Biochemist: What surface does this minibinder cover on its target, a MATH domain-containing protein from Eucalypteae?

The target is: MDTLMKSTLCTFGAEVFVIQPAMMREESFTLIRYPTQNTFTFQIENWSKLGTDPLSKEFTFEGRQWKLLVYPKGDAAGKGKSLSVYLEVQHLNEKMKVYAEFNLRVLDQLKNNNKEKRFKRWLSAPRPREGAVDFMPLKDLEKSAKGFVKDDALVVDVQISVVSKL

The starting binder is: MEEEEKKKRFTFDFVLPIKLDKAGKDFADDIREDIDNVLIELLDKLDPDEQVRIHMRMEVDEDGRIRIYIKIDIYKRKKKEEEEE

Folding the sequences together gives this model.
Amino acid sequence: MDTLMKSTLCTFGAEVFVIQPAMMREESFTLIRYPTQNTFTFQIENWSKLGTDPLSKEFTFEGRQWKLLVYPKGDAAGKGKSLSVYLEVQHLNEKMKVYAEFNLRVLDQLKNNNKEKRFKRWLSAPRPREGAVDFMPLKDLEKSAKGFVKDDALVVDVQISVVSKL
Amino acid sequence: MEEEEKKKRFTFDFVLPIKLDKAGKDFADDIREDIDNVLIELLDKLDPDEQVRIHMRMEVDEDGRIRIYIKIDIYKRKKKEEEEE
Repeated sequence: MDTLMKSTLCTFGAEVFVIQPAMMREESFTLIRYPTQNTFTFQIENWSKLGTDPLSKEFTFEGRQWKLLVYPKGDAAGKGKSLSVYLEVQHLNEKMKVYAEFNLRVLDQLKNNNKEKRFKRWLSAPRPREGAVDFMPLKDLEKSAKGFVKDDALVVDVQISVVSKL
Repeated sequence: MEEEEKKKRFTFDFVLPIKLDKAGKDFADDIREDIDNVLIELLDKLDPDEQVRIHMRMEVDEDGRIRIYIKIDIYKRKKKEEEEE
């Protein structure tokens, strides 16, 4: 063993050179912080007639496709209890990851007392979304005094304040 | 005042006391992910008008140990117009 290791080291940086390319990792990214035009709004009409299926609005932001995803009757553990809201990045391959910081909001259309939650996440192909299964109770949407549903419509938006770019 | 961005650069260049052939390939990926997360957390302390470019390179040195090079460039984005609501 010592003789073999000595011979490898003495002979030749070529052997070390050949090994190193296989084990090298390299990455670069820029964080875009507080970009202009970073807010995307989804107005959902006919709120009283919606079923359990999710709704989404697609948009392009910083050269990528995104989706604002809303479950009007709740997702998973939130079914029948809460509005669920997520941001999802589209079309990542297994090697890609995207860092994002963002706020999800449900607008108070009467008194501007919006419901808002902030998220930070490295997004990847196996985990392309982040948000809240329990964004807000369905009971609050049913209360007209709360002002979230107005003219049978709900308004949801996302504000993306940080995103990574290669 | 000039409109050029101020630029700061930090570099880190160090060798871990672990040989890659003993640590395995999953370990190198785990370290990369941990470094990315630490860098993101540190950058939360920057001013909102600062942009950051991160370059990281991970390689094996002559003794088979993991060497890590990190370069952090911090740029100031000029914002002269204030938006009124």

Structural biologist: It covers an exposed strand edge and the face beside it. The binder's second strand pairs with target R25 through L31, its first helix lies against target Y99 and W122, and the intervening loop meets target R33. All structures and outcomes here are computed, not measured.

Biochemist: If the binder carried E50->R/M58->Q, would binding get stronger?

Structural biologist: No, predicted binding stays about the same. Both positions keep their backbone hydrogen bonds, to target R33 and R25 respectively, which may explain the tolerance. The parent sequence, our best so far, changes only when a design improves on it.

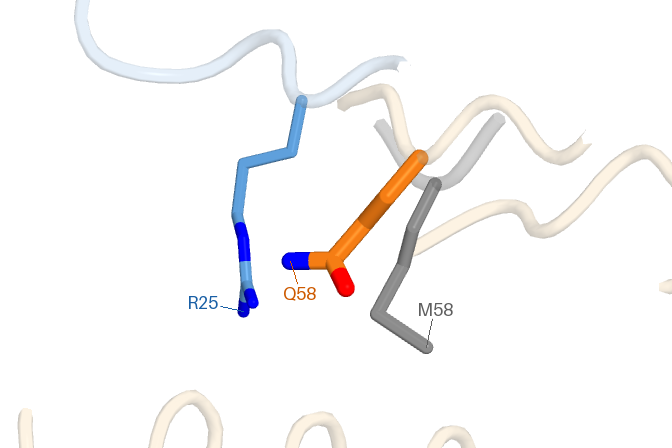
M58->Q beside target R25, with old side chains gray, new ones orange and target residues blue. Each close-up shows one of several predicted models, with close polar atoms joined by dashes; the text goes by what most predictions agree on, which may be fewer bonds.

Biochemist: Does L46->Y/R53->P enhance affinity over the parent sequence?

Structural biologist: No, predicted affinity falls sharply, with no reliable pose. Binder R53 originally touches target S28, F29 and T30. Proline lacks an amide hydrogen and could disrupt the strand, though the tyrosine may also contribute.

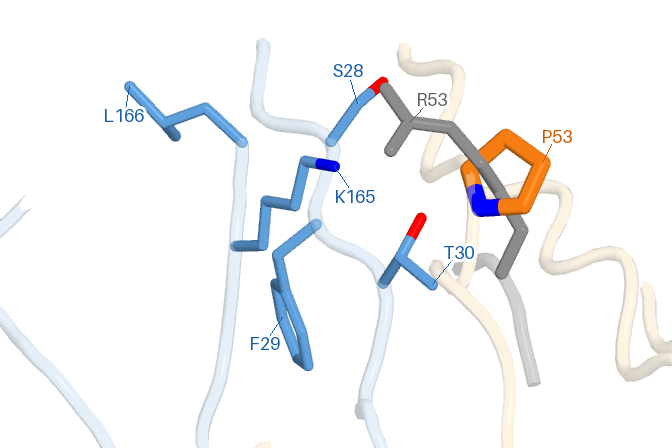
R53->P overlaid on the parent pose, near target S28, F29 and T30.

Biochemist: Is P48->A/E50->D/E59->R/E62->Y expected to increase affinity?

Structural biologist: No, a large decrease is expected. In the parent, binder P48 rests against target Y34, and binder E59 grazes target M24. The variant's placement is uncertain, so contacts cannot identify the cause.

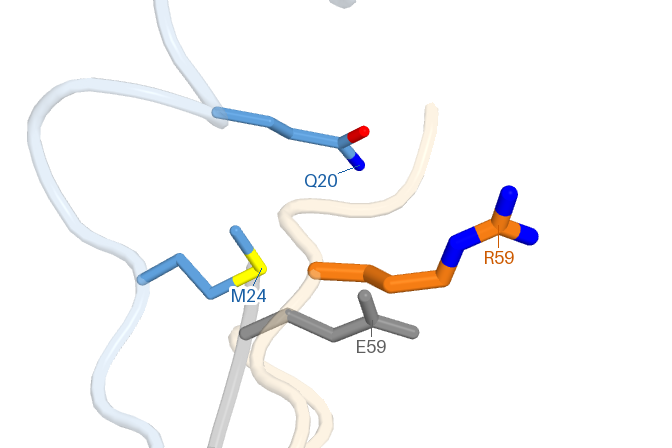
E59->R overlaid on the parent pose, near target Q20 and M24.

Biochemist: Is binding impaired by L20->E/D47->E/P48->T/Q51->K?

Structural biologist: Yes, severely in the prediction, leaving no trustworthy pose. Three substitutions alter the loop that meets target R33 and Y34; perhaps its shape suffers.

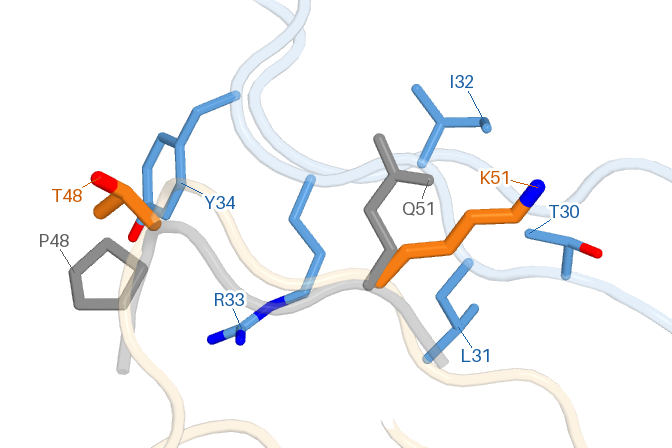
P48->T/Q51->K overlaid on the parent pose, along target T30 through Y34.

Biochemist: Would V52->K/I54->H strengthen binding?

Structural biologist: No, predicted binding weakens greatly, and the pose is unresolved. The original residues pair with the backbone of target L31 and F29, and the isoleucine also packs against that phenylalanine. Charged or polar replacements probably suit this greasy patch poorly.

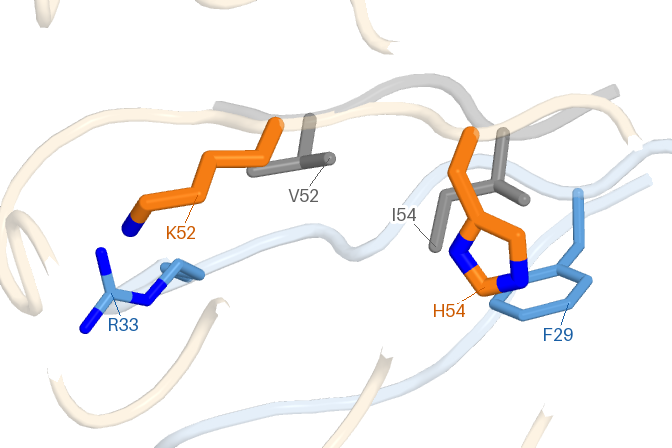
V52->K/I54->H overlaid on the parent pose, near target F29 and R33.

Biochemist: Does N37->H/E50->S show enhanced affinity?

Structural biologist: No, predicted affinity is comparable. Hydrogen bonds to target W122 and R33 disappear, but the binder shifts and its M56 meets target F29, possibly compensating.

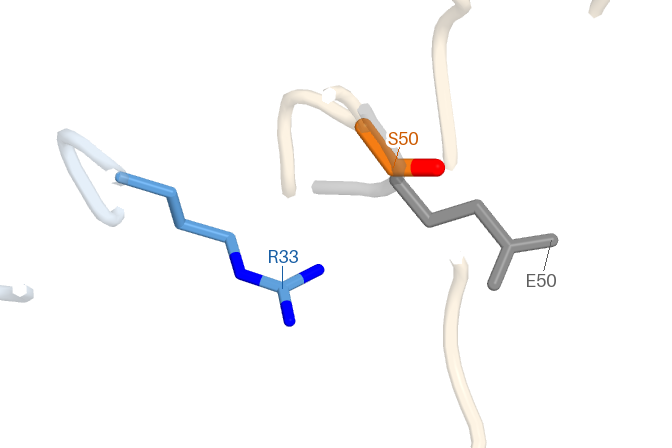
E50->S beside target R33.

Biochemist: Should we expect higher affinity from L46->I/P48->E/E50->M/D61->G?

Structural biologist: No, a steep drop is expected, without a dependable pose. Binder P48, which contacts target Y34, is again replaced. Its rigidity might support the loop, but this design doesn't isolate it.

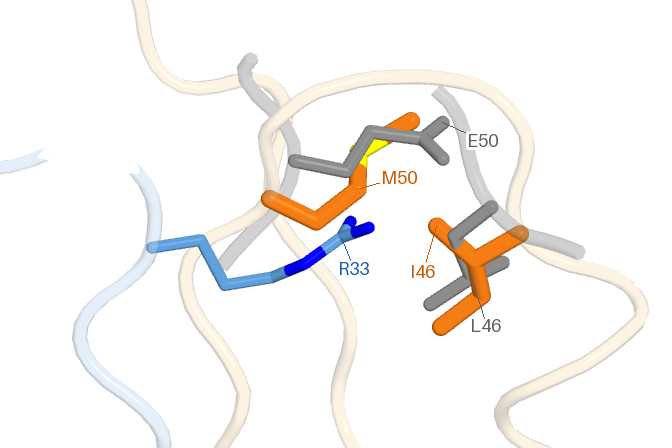
L46->I/E50->M overlaid on the parent pose, beside target R33.

Biochemist: Does I31->V/D44->E/H55->T/R77->K impair binding?

Structural biologist: Yes, predicted binding is weaker. In the parent, binder D44 forms a salt bridge with target K120, and binder H55 hydrogen-bonds to target E26 and S28. The new pose is too uncertain to show what survives.

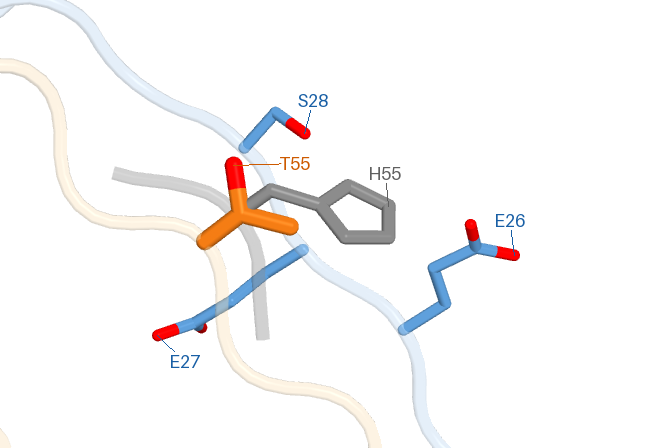
H55->T overlaid on the parent pose, near target E26, E27 and S28.

Biochemist: With A28->Y/M56->R, would binding get stronger?

Structural biologist: Yes, it is predicted to strengthen. The tyrosine reaches target R25, where alanine has no lasting contact. The arginine keeps methionine's backbone pairing with target E27 and adds a salt bridge to it. Strand pairing also extends to target M23, although binder D36 loses its bridge to target K97. Either substitution could be responsible, and both enter the parent sequence.

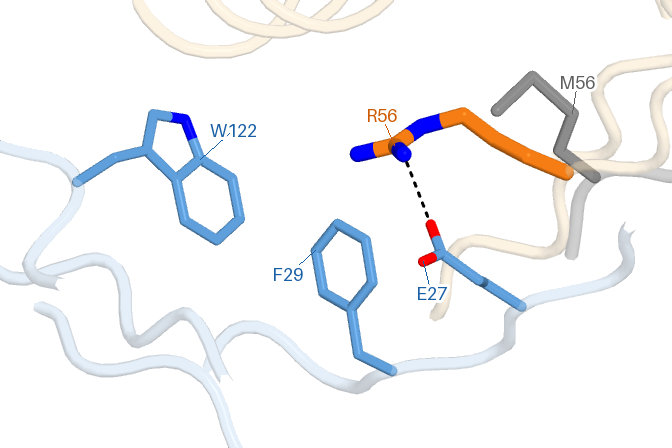
M56->R among target E27, F29 and W122.

Biochemist: Does I40->G/R53->Y improve on this new parent?

Structural biologist: No, modelled affinity is diminished. Glycine gives up packing against target Y99 and may loosen the helix. The tyrosine still lies against target S28 and F29, but hydrogen-bonds to target S28 instead of T30.

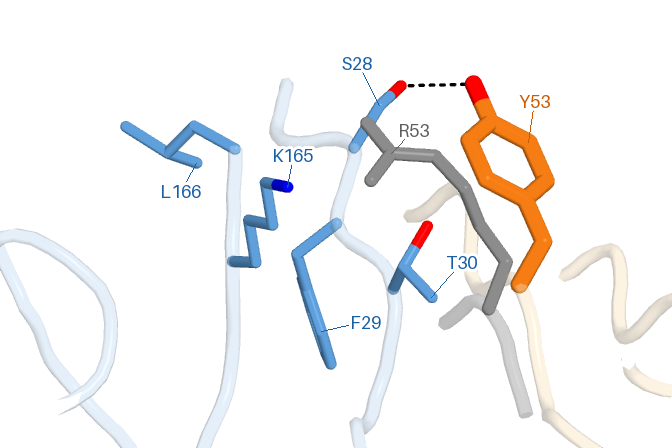
R53->Y near target S28, F29 and T30.

Biochemist: Is E50->R/Q51->D/R53->K/H55->T expected to raise affinity?

Structural biologist: Yes, a large increase is expected, and all four are carried forward. In a shifted pose, the aspartate packs against target I32 and hydrogen-bonds to the backbone of target R33, where glutamine offers only glancing contacts nearby. The arginine keeps its position's backbone bond, while lysine and threonine give up hydrogen bonds to the target strand. Better loop seating may explain the gain, but no substitution earns sole credit.

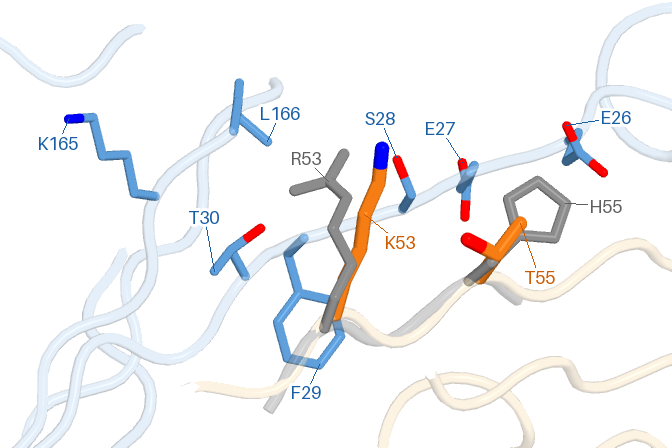
R53->K/H55->T along target E26 through T30.

Biochemist: Is binding impaired by L20->E/P48->A/R50->L/K53->I?

Structural biologist: Yes, heavily, according to the prediction. The pose moves, and binder position 20 loses its hydrophobic contact with target I19. Yet alanine and isoleucine gain packing against target Y34 and T30, so the contacts don't readily explain such a loss.

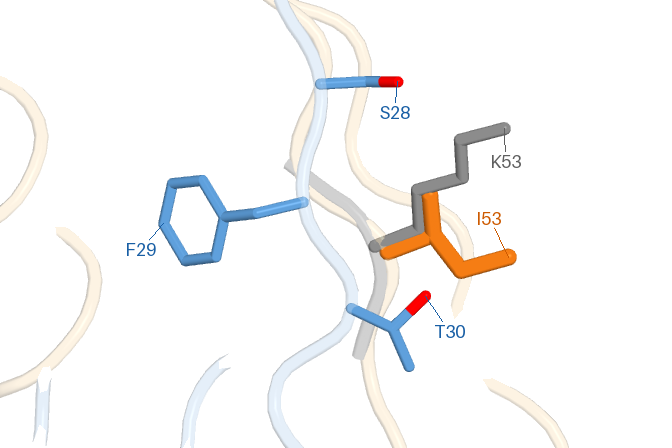
K53->I beside target S28, F29 and T30.

Biochemist: If the binder carried L43->A/D44->N, would it bind more tightly?

Structural biologist: Yes, tighter binding is predicted, and both join the parent sequence. Binder position 43 only brushes target R33 either way. As the pose shifts, asparagine trades aspartate's salt bridges to target R33 and K120 for a hydrogen bond to that arginine. Removing a negative charge beside target E101 may outweigh the loss, though the alanine could matter too.

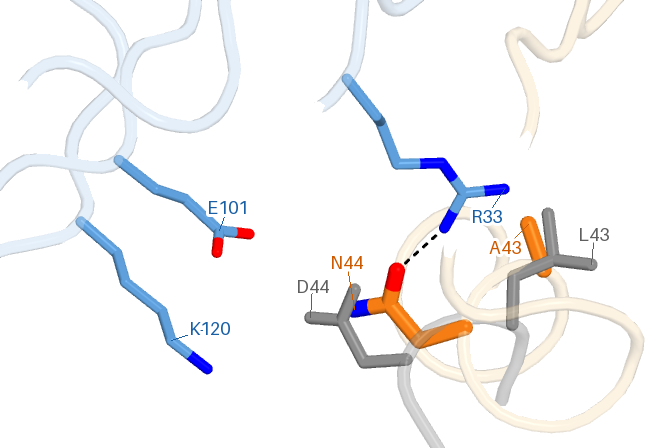
L43->A/D44->N near target R33, E101 and K120.

Biochemist: Does the D47->P/E59->A variant show enhanced affinity?

Structural biologist: No, computed affinity is much lower. Proline retains the backbone bond to target R33, but alanine largely loses glutamate's packing against target M24. Salt bridges from the helix to target R25 and K97 also vanish, which may add to the cost.

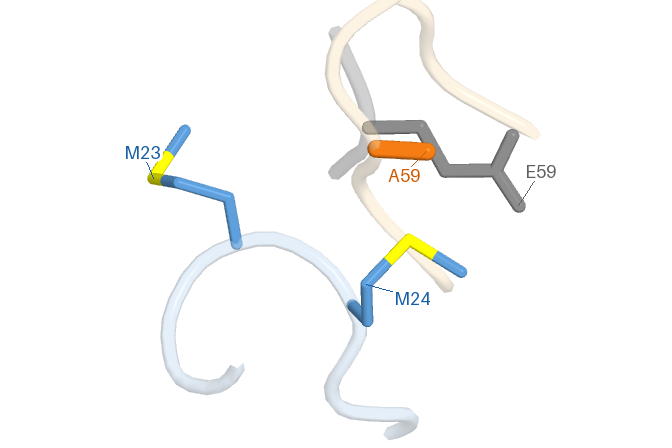
E59->A beside target M23 and M24.

Biochemist: Is an increase expected from I40->V/I54->V?

Structural biologist: No, a decrease is expected. Binder position 40 still touches target F29, L31, Y99 and W122, and binder position 54 still meets target F29. Each valine is one carbon smaller and may fill this hydrophobic patch less snugly.

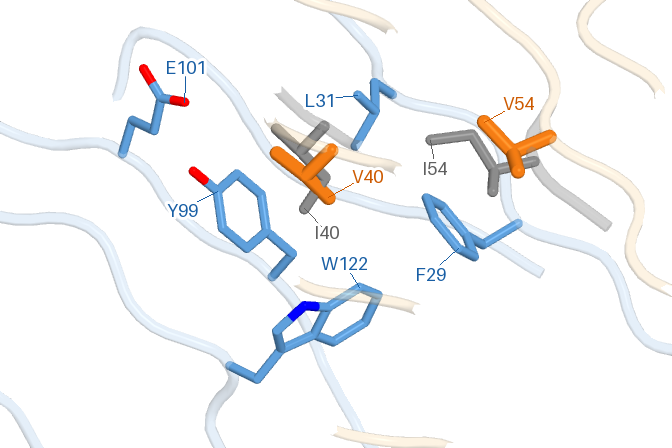
I40->V/I54->V against target F29, L31, Y99 and W122.

Biochemist: Does I40->V/V60->I impair binding?

Structural biologist: Yes, modelled binding weakens. The new valine keeps its position's partners, but the isoleucine loses contact with target M23, and binder Y28 and D29 release target R25. Extra bulk may unsettle that end of the interface.

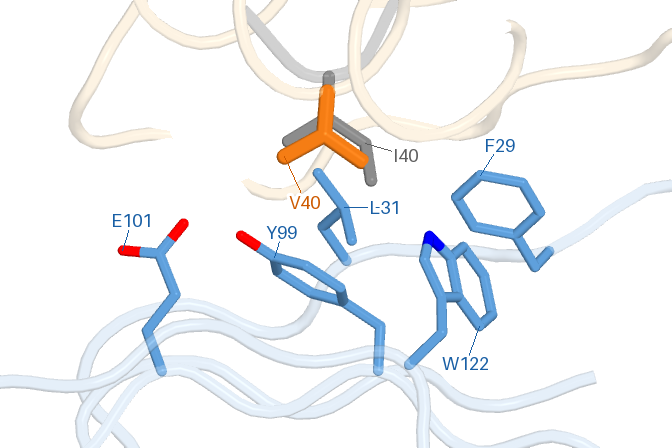
I40->V among target F29, L31, Y99 and W122.

Biochemist: Would P48->E/V60->I make binding stronger?

Structural biologist: No, it is predicted to weaken. Binder position 48 skims target R33 and Y34 before and after. Isoleucine again makes less contact with target M23, and binder M58 loses its backbone pairing with target R25. That suggests valine fits better, although its replacement never appears alone.

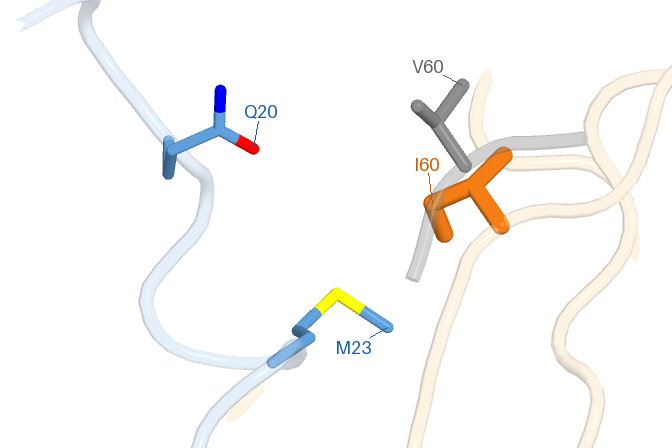
V60->I near target Q20 and M23.

Biochemist: Does R32->H/E33->D/D51->L/R57->L enhance affinity over the parent sequence?

Structural biologist: No, predicted affinity is greatly diminished. Binder positions 32 and 56 lose their salt bridges to target E27, the shorter aspartate no longer packs against target W122, and binder L51 cannot reproduce the side-chain hydrogen bond to target R33. Binder L57 preserves packing against target M24 and E26. The lost polar contacts plausibly contribute.

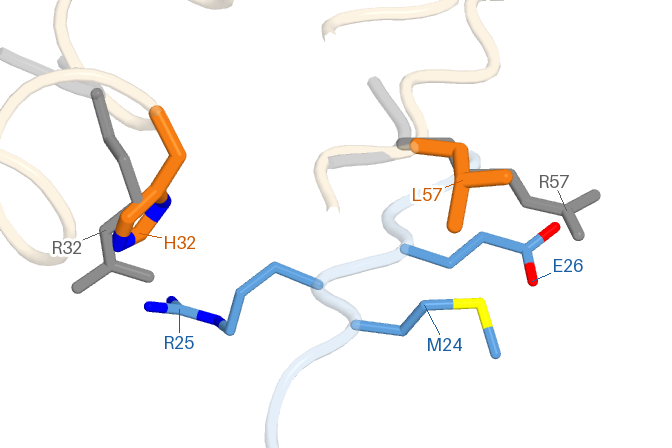
R32->H/R57->L near target M24, R25 and E26.

Biochemist: Which design comes out best overall?

Structural biologist: The one carrying A28->Y/L43->A/D44->N/E50->R/Q51->D/R53->K/H55->T/M56->R. It is predicted to bind far better than the start, with a confidently modelled interface.

Its sequence is: MEEEEKKKRFTFDFVLPIKLDKAGKDFYDDIREDIDNVLIELANKLDPDRDVKITRRMEVDEDGRIRIYIKIDIYKRKKKEEEEE

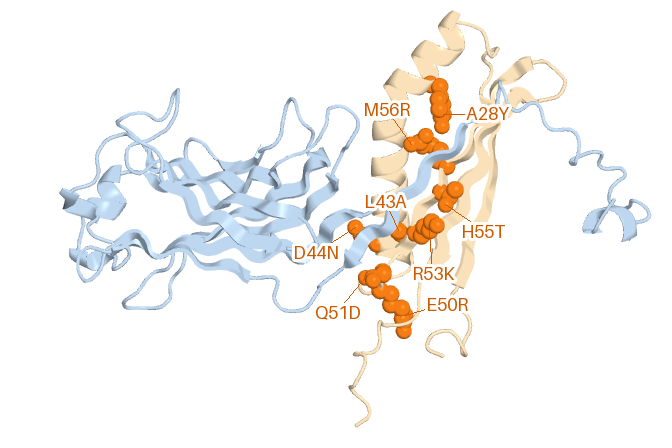
The final complex, with the target pale blue, the binder pale orange and substituted side chains as orange spheres.

Biochemist: So what does this target want from a binder?

Structural biologist: The predictions favor a strand whose positions 52, 54, 56 and 58 pair with the backbone of target L31, F29, E27 and R25. Beside it, they favor full-sized hydrophobic side chains, binder I40 and I54, on the patch around target F29. Binder R32 and R56 supply positive charge for target E27, while aromatic Y28 and acidic D29 on the binder engage target R25. Around target R33, the preferred design uses short hydrogen-bonding side chains, binder N44 and D51.

Designs fare worse in the predictions when they put proline in the strand, make binder positions 52 and 54 polar, shrink binder I40 or enlarge binder V60. Those replacing binder P48 also lose ground. Since the substitutions always come in groups, each single-position preference remains an inference.